# Refining a nanobody against a DUF1659 protein

The target was a DUF1659 domain-containing protein from Bacillota, and the sequence used may represent one domain of it.

Target sequence: MAMENVKEKLALKLELDGGMVNGKQKILSKTFSQIKTTADDGNLHTAAKTIANLQQKSLLKVQKVETTTLINQ

Starting nanobody: QVQLVESGGGLVQAGGSLRLSCAASGITLSDYVLAWYRQDPGKQRALVARILSFGFTTYDDSVKGRFTISRDNAKNTVHLQMNSLKPEDTAVYYCNALDVDKREQYWGQGTQVTVSS

Folding the sequences together gives this model.
């Protein structure tokens, strides 16, 4: 049985340092959707660092989130 | 249980160097965001240096060019090389490990660094 994969969406998820709040580390999540499914991982990482800089927050984690549809033939 | 144990603190003259070490047990540091914080009496802990799981580092402006954070995943340790020390660097330094996905963190008990003029 042959499977076909169709990449539908790519999102970039950032976890940022929100600072210390009442003695606890706060983590802020930001998700940027509608990224080209052909985007290069290196360019995505550079974009994440740039976004973090513009928000004046330290970057904790970067994730690429892909959605793929499986099509049976 | 998870333990972080700092070492390498002490008394040093201005202009000198110290190397802080933090050894972990009960967790594998390779997946953690690691950091060193400092605490002055009566103040909240402040970030000094951070190293991400894939090696990217950030530093407080006051220590850039003088301090270097590094991780040794094989030995399950994180280090802070402190060069060109100033009396202003005097504080208790804490090791921190953050699991970003679980939003959980661990702290060491701290090591005193004292820089005399």
């Amino acid at each position: 049985m042959a499977m076909e994969n169709v990449k539908e969406k790519l999102a970039l998820k950032l976890e940022l340092d929100g600072g210390m709040v009442n003695g606890k580390q706060k983590i802020l999540s930001k998700t940027f959707s509608q990224i080209k499914t052909t985007a290069d991982d290196g360019n995505l990482h550079t974009a994440a660092k740039t976004i973090a800089n513009l928000q004046q927050k330290s970057l904790l984690k970067v994730q690429k989130v892909e959605t793929t549809t499986l099509i049976n033939q | 249980q998870v333990q972080l144990v700092e070492s390498g603190g002490g008394l040093v003259q201005a202009g000198g160097s110290l190397r802080l070490s933090c050894a972990a047990s009960g967790i594998t540091l390779s997946d953690y965001v690691l950091a060193w914080y400092r605490q002055d009496p009566g103040k909240q802990r402040a970030l000094v240096a951070r190293i991400l799981s894939f090696g990217f580092t950030t530093y407080d402006d006051s220590v850039k060019g003088r301090f270097t954070i590094s991780r040794d995943n094989a030995k399950n340790t994180v280090h802070l090389q402190m060069n060109s020390l100033k009396p202003e660097d005097t504080a208790v330094y804490y090791c921190n490990a953050l699991d970003v996905d679980k939003r959980e963190q661990y702290w060491g008990q701290g090591t005193q660094v004292t820089v005399s003029s």

The target's site spanned strands (including E15, D17, M20, Q25, I27, L60 and K61), loops (including S58 and L59) and the helical residues H45 and K49. Numbering runs sequentially along each chain, without an antibody scheme.

All structures and binding outcomes were computed rather than measured. Each candidate was built from and compared with the reference, meaning the best design so far.

## 1. R50Y, F54M and D101F

In the starting nanobody, R50 formed a salt bridge with target D17, hydrogen-bonded to S58 and lay against L60. Binder F54 rested on target H45, and binder D101 paired with target K61.

The candidate was predicted to bind worse and was dropped. It could not be placed reliably on the target, possibly because both salt bridges had been removed.

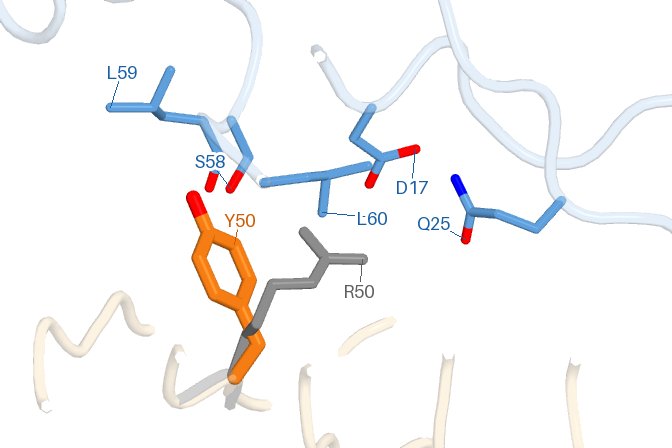
R50Y overlaid on the reference pose near target D17, S58 and L60, with the old side chain gray, the new one orange and target residues blue. Each close-up shows one of several predicted models, with close polar atoms joined by dashes; only those that persist from model to model count as bonds in the text.

## 2. L52K

L52, in the binder's CDR2 loop, sat against target L59 and L60.

Lysine reduced predicted binding, so leucine stayed. No dependable pose emerged, but a charged side chain probably suited those two nonpolar neighbors poorly.

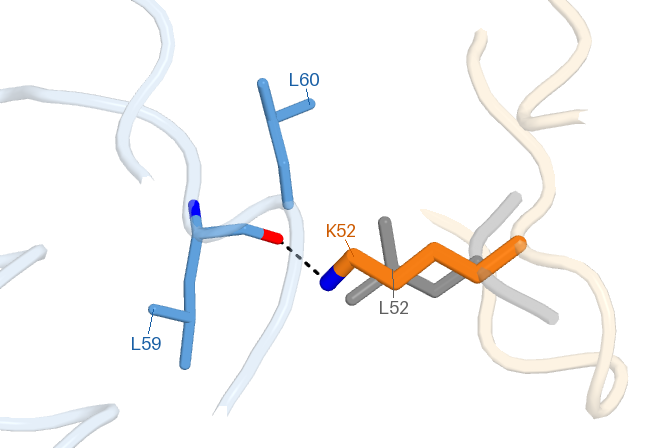
L52K beside target L59 and L60.

## 3. Q105G

Q105, in CDR3, only grazed target G23, K24 and Q25.

This candidate came out ahead in the prediction and became the reference. G105 hardly reached target Q25, but binder N96 gained a hydrogen bond to that residue and binder W107 settled against it. Binder Y37 lost its bond to Q25, and binder L52 its contact with target L59. Removing the side chain may have let its neighbors fit better around Q25.

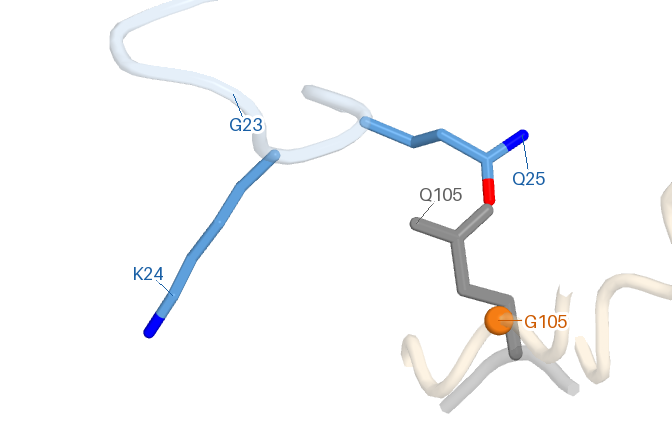
Q105G near target G23, K24 and Q25.

## 4. R50Q, D101Y and R103S

Binder R50, D101 and R103 formed salt bridges with target D17, K61 and E15, respectively. R103 also hydrogen-bonded to the target's S29 and I27 backbone.

Predicted binding fell sharply, and the reference stood. The pose was uncertain; neutralizing three complementary charges together was a plausible cause.

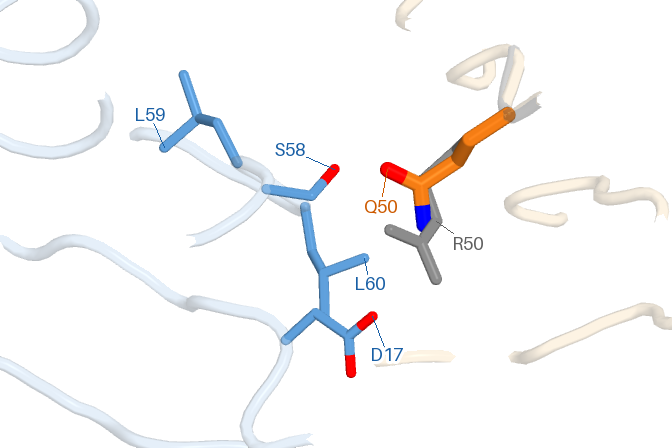
R50Q overlaid on the reference pose near target D17, S58 and L60.

## 5. T58S and N96R

Binder T58, in CDR2, hydrogen-bonded to target S58, while N96, in CDR3, bonded to target Q25.

Expected to be a much weaker binder, the candidate was discarded. It had no reliable pose. Serine retains threonine's hydroxyl, so the long, charged arginine seemed the likelier problem, although neither substitution was tested alone.

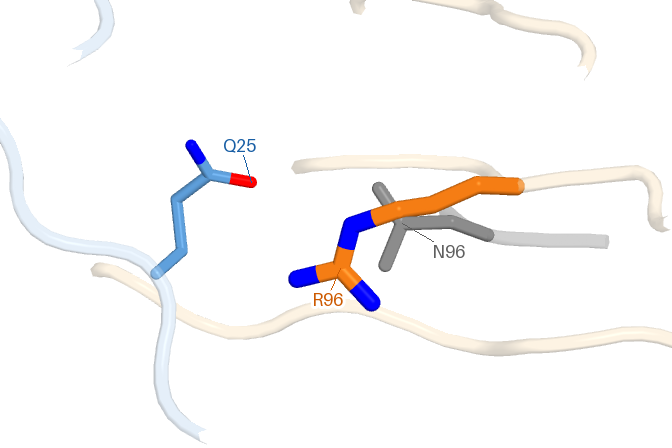
N96R beside target Q25.

## 6. R50Y and G105N

Binder R50 engaged target D17, S58 and L60, whereas G105 merely brushed target Q25.

The pair came out far behind in the prediction and was not kept. Its placement was unresolved. Tyrosine could not supply a positive charge for D17, and asparagine may have refilled the space opened by glycine.

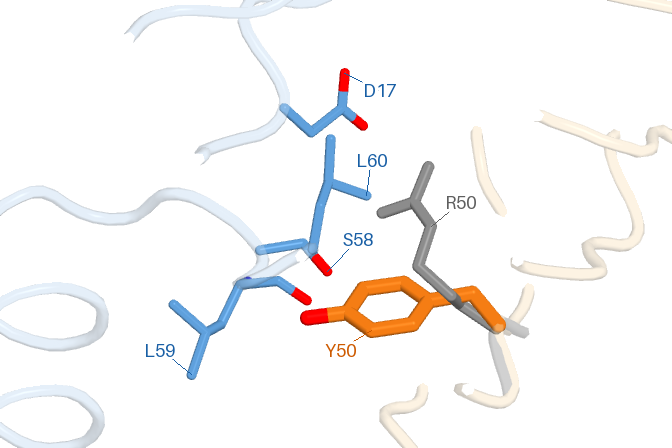
R50Y superimposed on the reference pose, with target D17, S58, L59 and L60.

## 7. L98I, V100M and D101P

In CDR3, L98 and V100 both contacted target I27 and L60. V100 also reached target E15 and K61, the latter being the salt-bridge partner of binder D101.

These substitutions were expected to hurt greatly, leaving the reference in place. No trustworthy pose was found. Proline removed a charge and may have bent the loop, while the reshaped nonpolar side chains may have fitted less well.

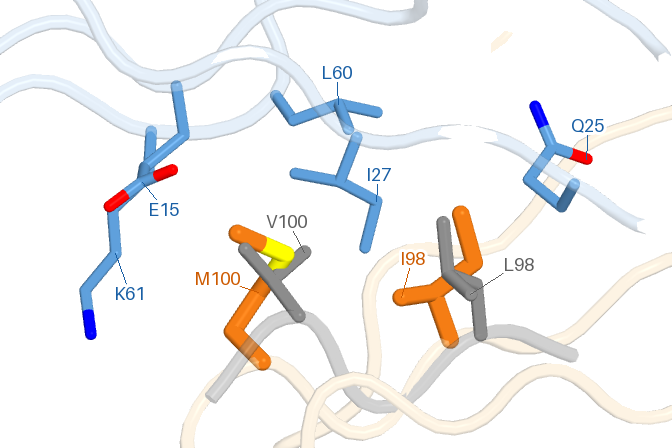
V100M and L98I among target E15, Q25, I27, L60 and K61.

## 8. L52F, N96R and L98Y

Binder L52 leaned on target L60, N96 bonded to target Q25, and L98 covered target I27 and L60.

The candidate was predicted to bind far worse and was set aside. Its contacts could not be established, but all three replacements were larger, suggesting crowding.

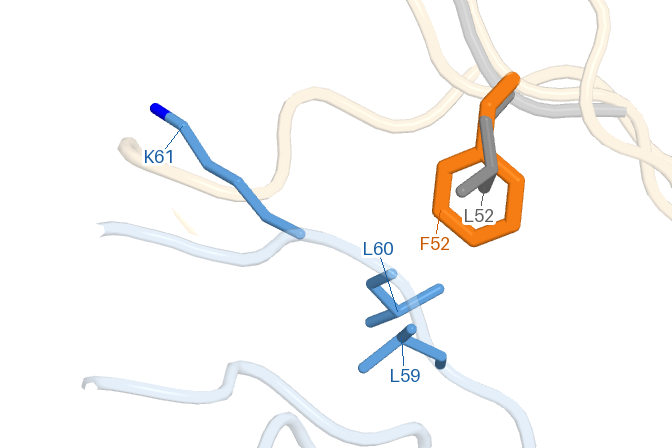
L52F overlaid on the reference pose beside target L59, L60 and K61.

## 9. D31R, V33P and F54Y

In CDR1, V33 touched target L60. Neither binder D31 nor, in this reference, F54 had a steady target contact.

Predicted binding improved, and all three substitutions entered the reference. Y54 lay against target H45 and hydrogen-bonded to it, P33 skimmed target L60, and R31 found no consistent partner. In the binder's framework, Y37 gained hydrogen bonds to target D17 and Q25, and Q44 met target M20. Binder R50 lost its packing against D17 but kept the salt bridge, and V100 lost its packing against target K61.

Tyrosine's hydroxyl plausibly suited the polar histidine, though its effect could not be separated from the CDR1 changes.

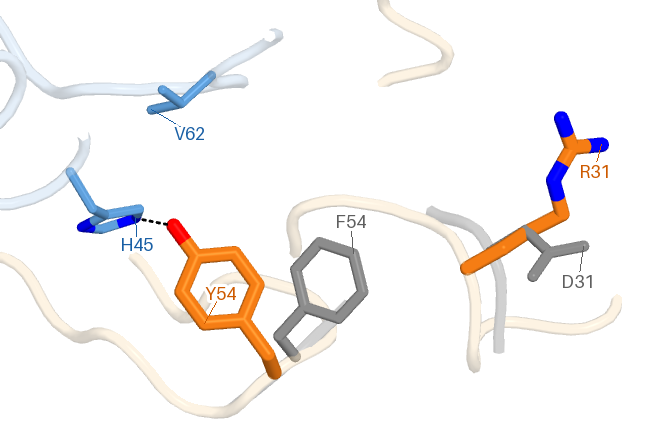
F54Y and D31R, shown with target H45 and V62.

## 10. R50Q, F56Y and N96S

Binder R50 still held target D17, S58 and L60. F56 lay along target K49 and L59, and N96 bonded to target Q25.

The prediction put this candidate far behind, so it was dropped. With no clear pose, the cause remained uncertain, though loss of the charge facing D17 was again a suspect.

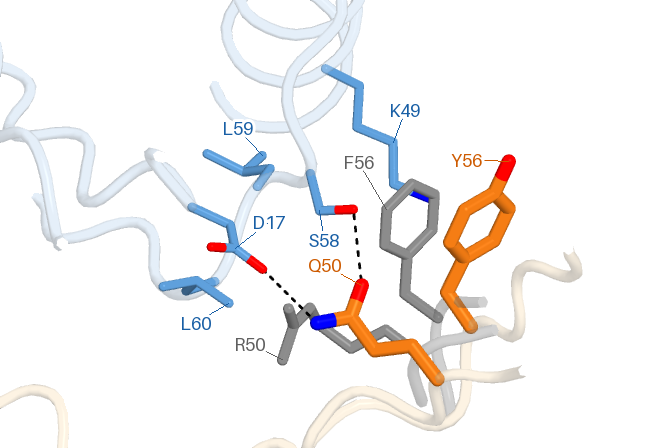
R50Q and F56Y near target D17, K49, S58, L59 and L60.

## 11. L52F and G105F

Binder L52 contacted target L59 and L60, and G105 lay just within reach of target Q25.

Predicted binding was greatly reduced, and neither substitution was kept. The complex could not be modelled with confidence. Phenylalanine preserved the nonpolar character of position 52, but a ring may have been too bulky at either position.

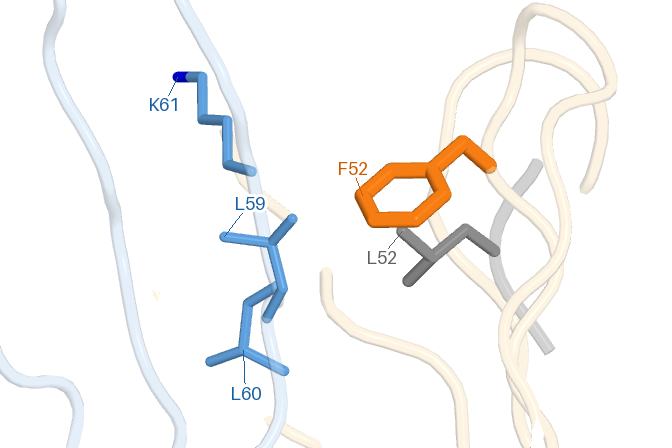
L52F next to target L59, L60 and K61.

## 12. F56Y and G105L

Binder F56 rested against target K49 and L59, while G105 made only glancing contact with target Q25.

This candidate was expected to be a far weaker binder, and the reference held. No reliable pose emerged. Every side chain tried at 105 had now trailed glycine, consistent with limited room, although the hydroxyl added at 56 could also have been responsible.

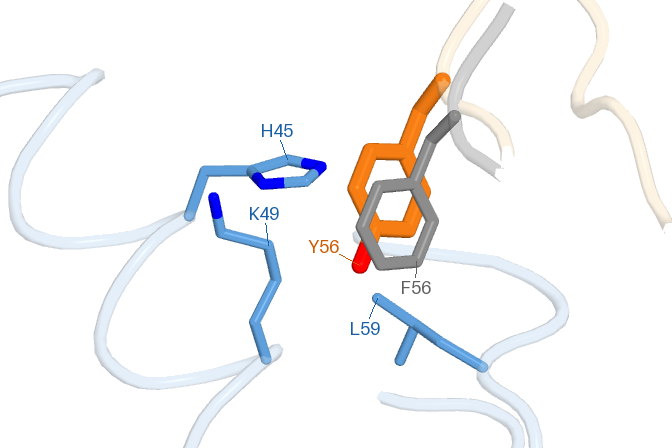
F56Y with target H45, K49 and L59.

## 13. L52I and Y54T

In CDR2, L52 sat on target L59 and L60, while Y54 touched and hydrogen-bonded to target H45.

The candidate was predicted to bind better and became the reference. I52 and T54 preserved those contacts. Binder P33 now nestled against target L60 and binder L98 against target Q25, while Y37 lost its bond to target D17. Keeping similar chemistry in more compact shapes may have allowed a closer fit.

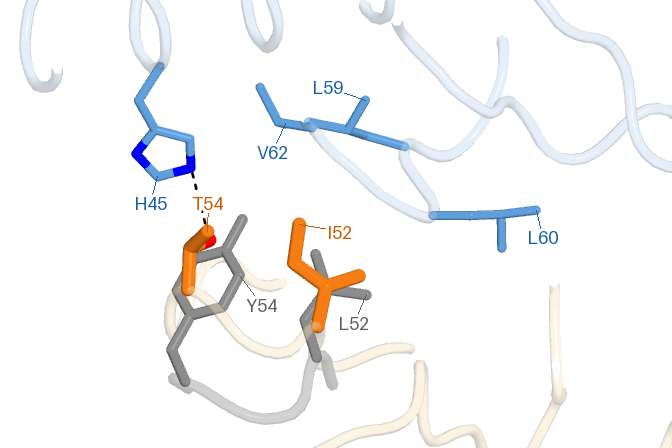
L52I and Y54T beside target H45, L59, L60 and V62.

## 14. F56D, V100K and R103W

Binder F56 contacted target K49 and L59, and V100 touched target E15, I27, L60 and K61. Binder R103 lay on target I27 and bonded to its backbone.

Predicted binding dropped steeply, and the candidate was rejected. D56 formed a salt bridge with target K49 and a hydrogen bond to H45, and K100 paired with target E15, but W103 only grazed target K24. Binder T54 gained contact with target V62, while binder R50, T54 and N96 lost hydrogen bonds. The new charge pairs apparently could not repay the lost bonds and nonpolar packing.

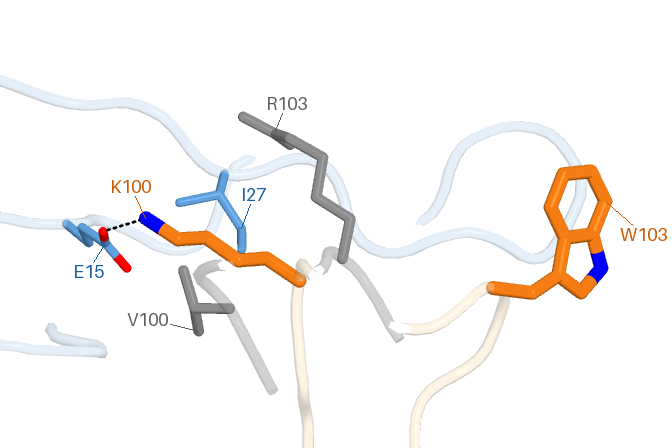
V100K and R103W near target E15 and I27, with the reference overlaid on the candidate's pose.

## 15. S53T and K102R

Neither S53 in CDR2 nor K102 in CDR3 touched the target consistently.

Predicted binding was essentially unchanged, so the reference was retained. The new residues also lacked steady partners, which probably explained why these conservative substitutions mattered so little.

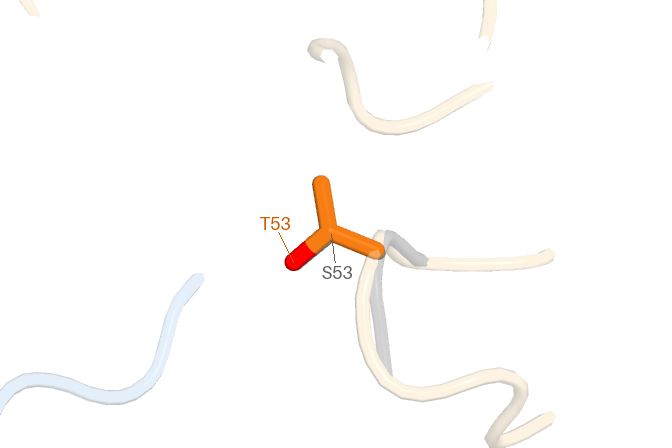
S53T, with no target residue near enough to show.

## 16. L98R

Binder L98 lay against target Q25, I27 and L60.

This single substitution was expected to hurt badly and was not adopted. R98 formed a salt bridge with target D17 and bonded to the target's K26 backbone, keeping contact with Q25 and L60 but losing I27. Burying a charge against this largely nonpolar patch probably cost more than the new bonds returned.

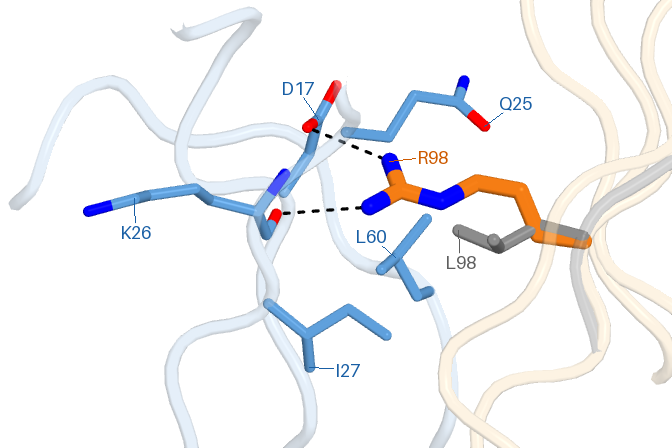
L98R among target D17, Q25, K26, I27 and L60.

## The resulting design and what the predictions favor

Candidate 13 was the best overall and was predicted to bind far better than the starting nanobody. It carried D31R, V33P, L52I, F54T and Q105G, and its interface was modelled with confidence.

Final sequence: QVQLVESGGGLVQAGGSLRLSCAASGITLSRYPLAWYRQDPGKQRALVARIISTGFTTYDDSVKGRFTISRDNAKNTVHLQMNSLKPEDTAVYYCNALDVDKREGYWGQGTQVTVSS

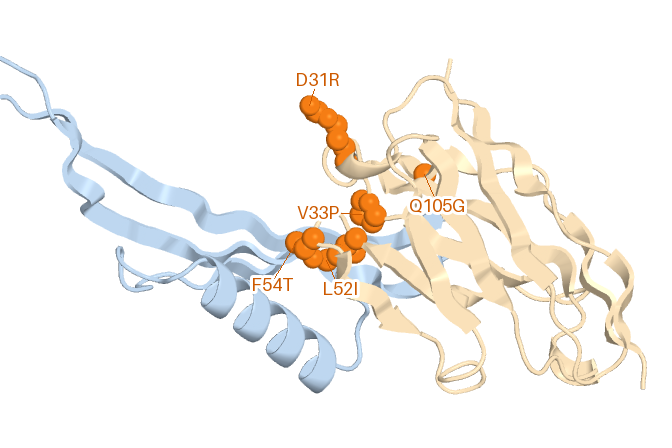
The final complex, with the target pale blue, the binder pale orange and side chains that differ from the start as orange spheres.

The predictions favor modestly sized nonpolar binder residues (P33, I52, L98 and V100) over the target's I27, L59 and L60, flanked by binder F56 on target K49 and L59 and binder W107 on target M20 and Q25. Around this core, they favor binder R50 and D101 opposite target D17 and K61, and binder R103 along target I27. They also favor a hydroxyl-bearing residue at binder position 54 facing target H45, and hydrogen bonds from binder Y37 and N96 to target Q25, with glycine nearby at 105.

The clearest thing to avoid is a positive charge at binder position 52 or 98, even when it adds a salt bridge. Aromatic rings at those positions, bulk at 105 and replacement of R50 also look unfavorable, although that evidence came mostly from combined substitutions.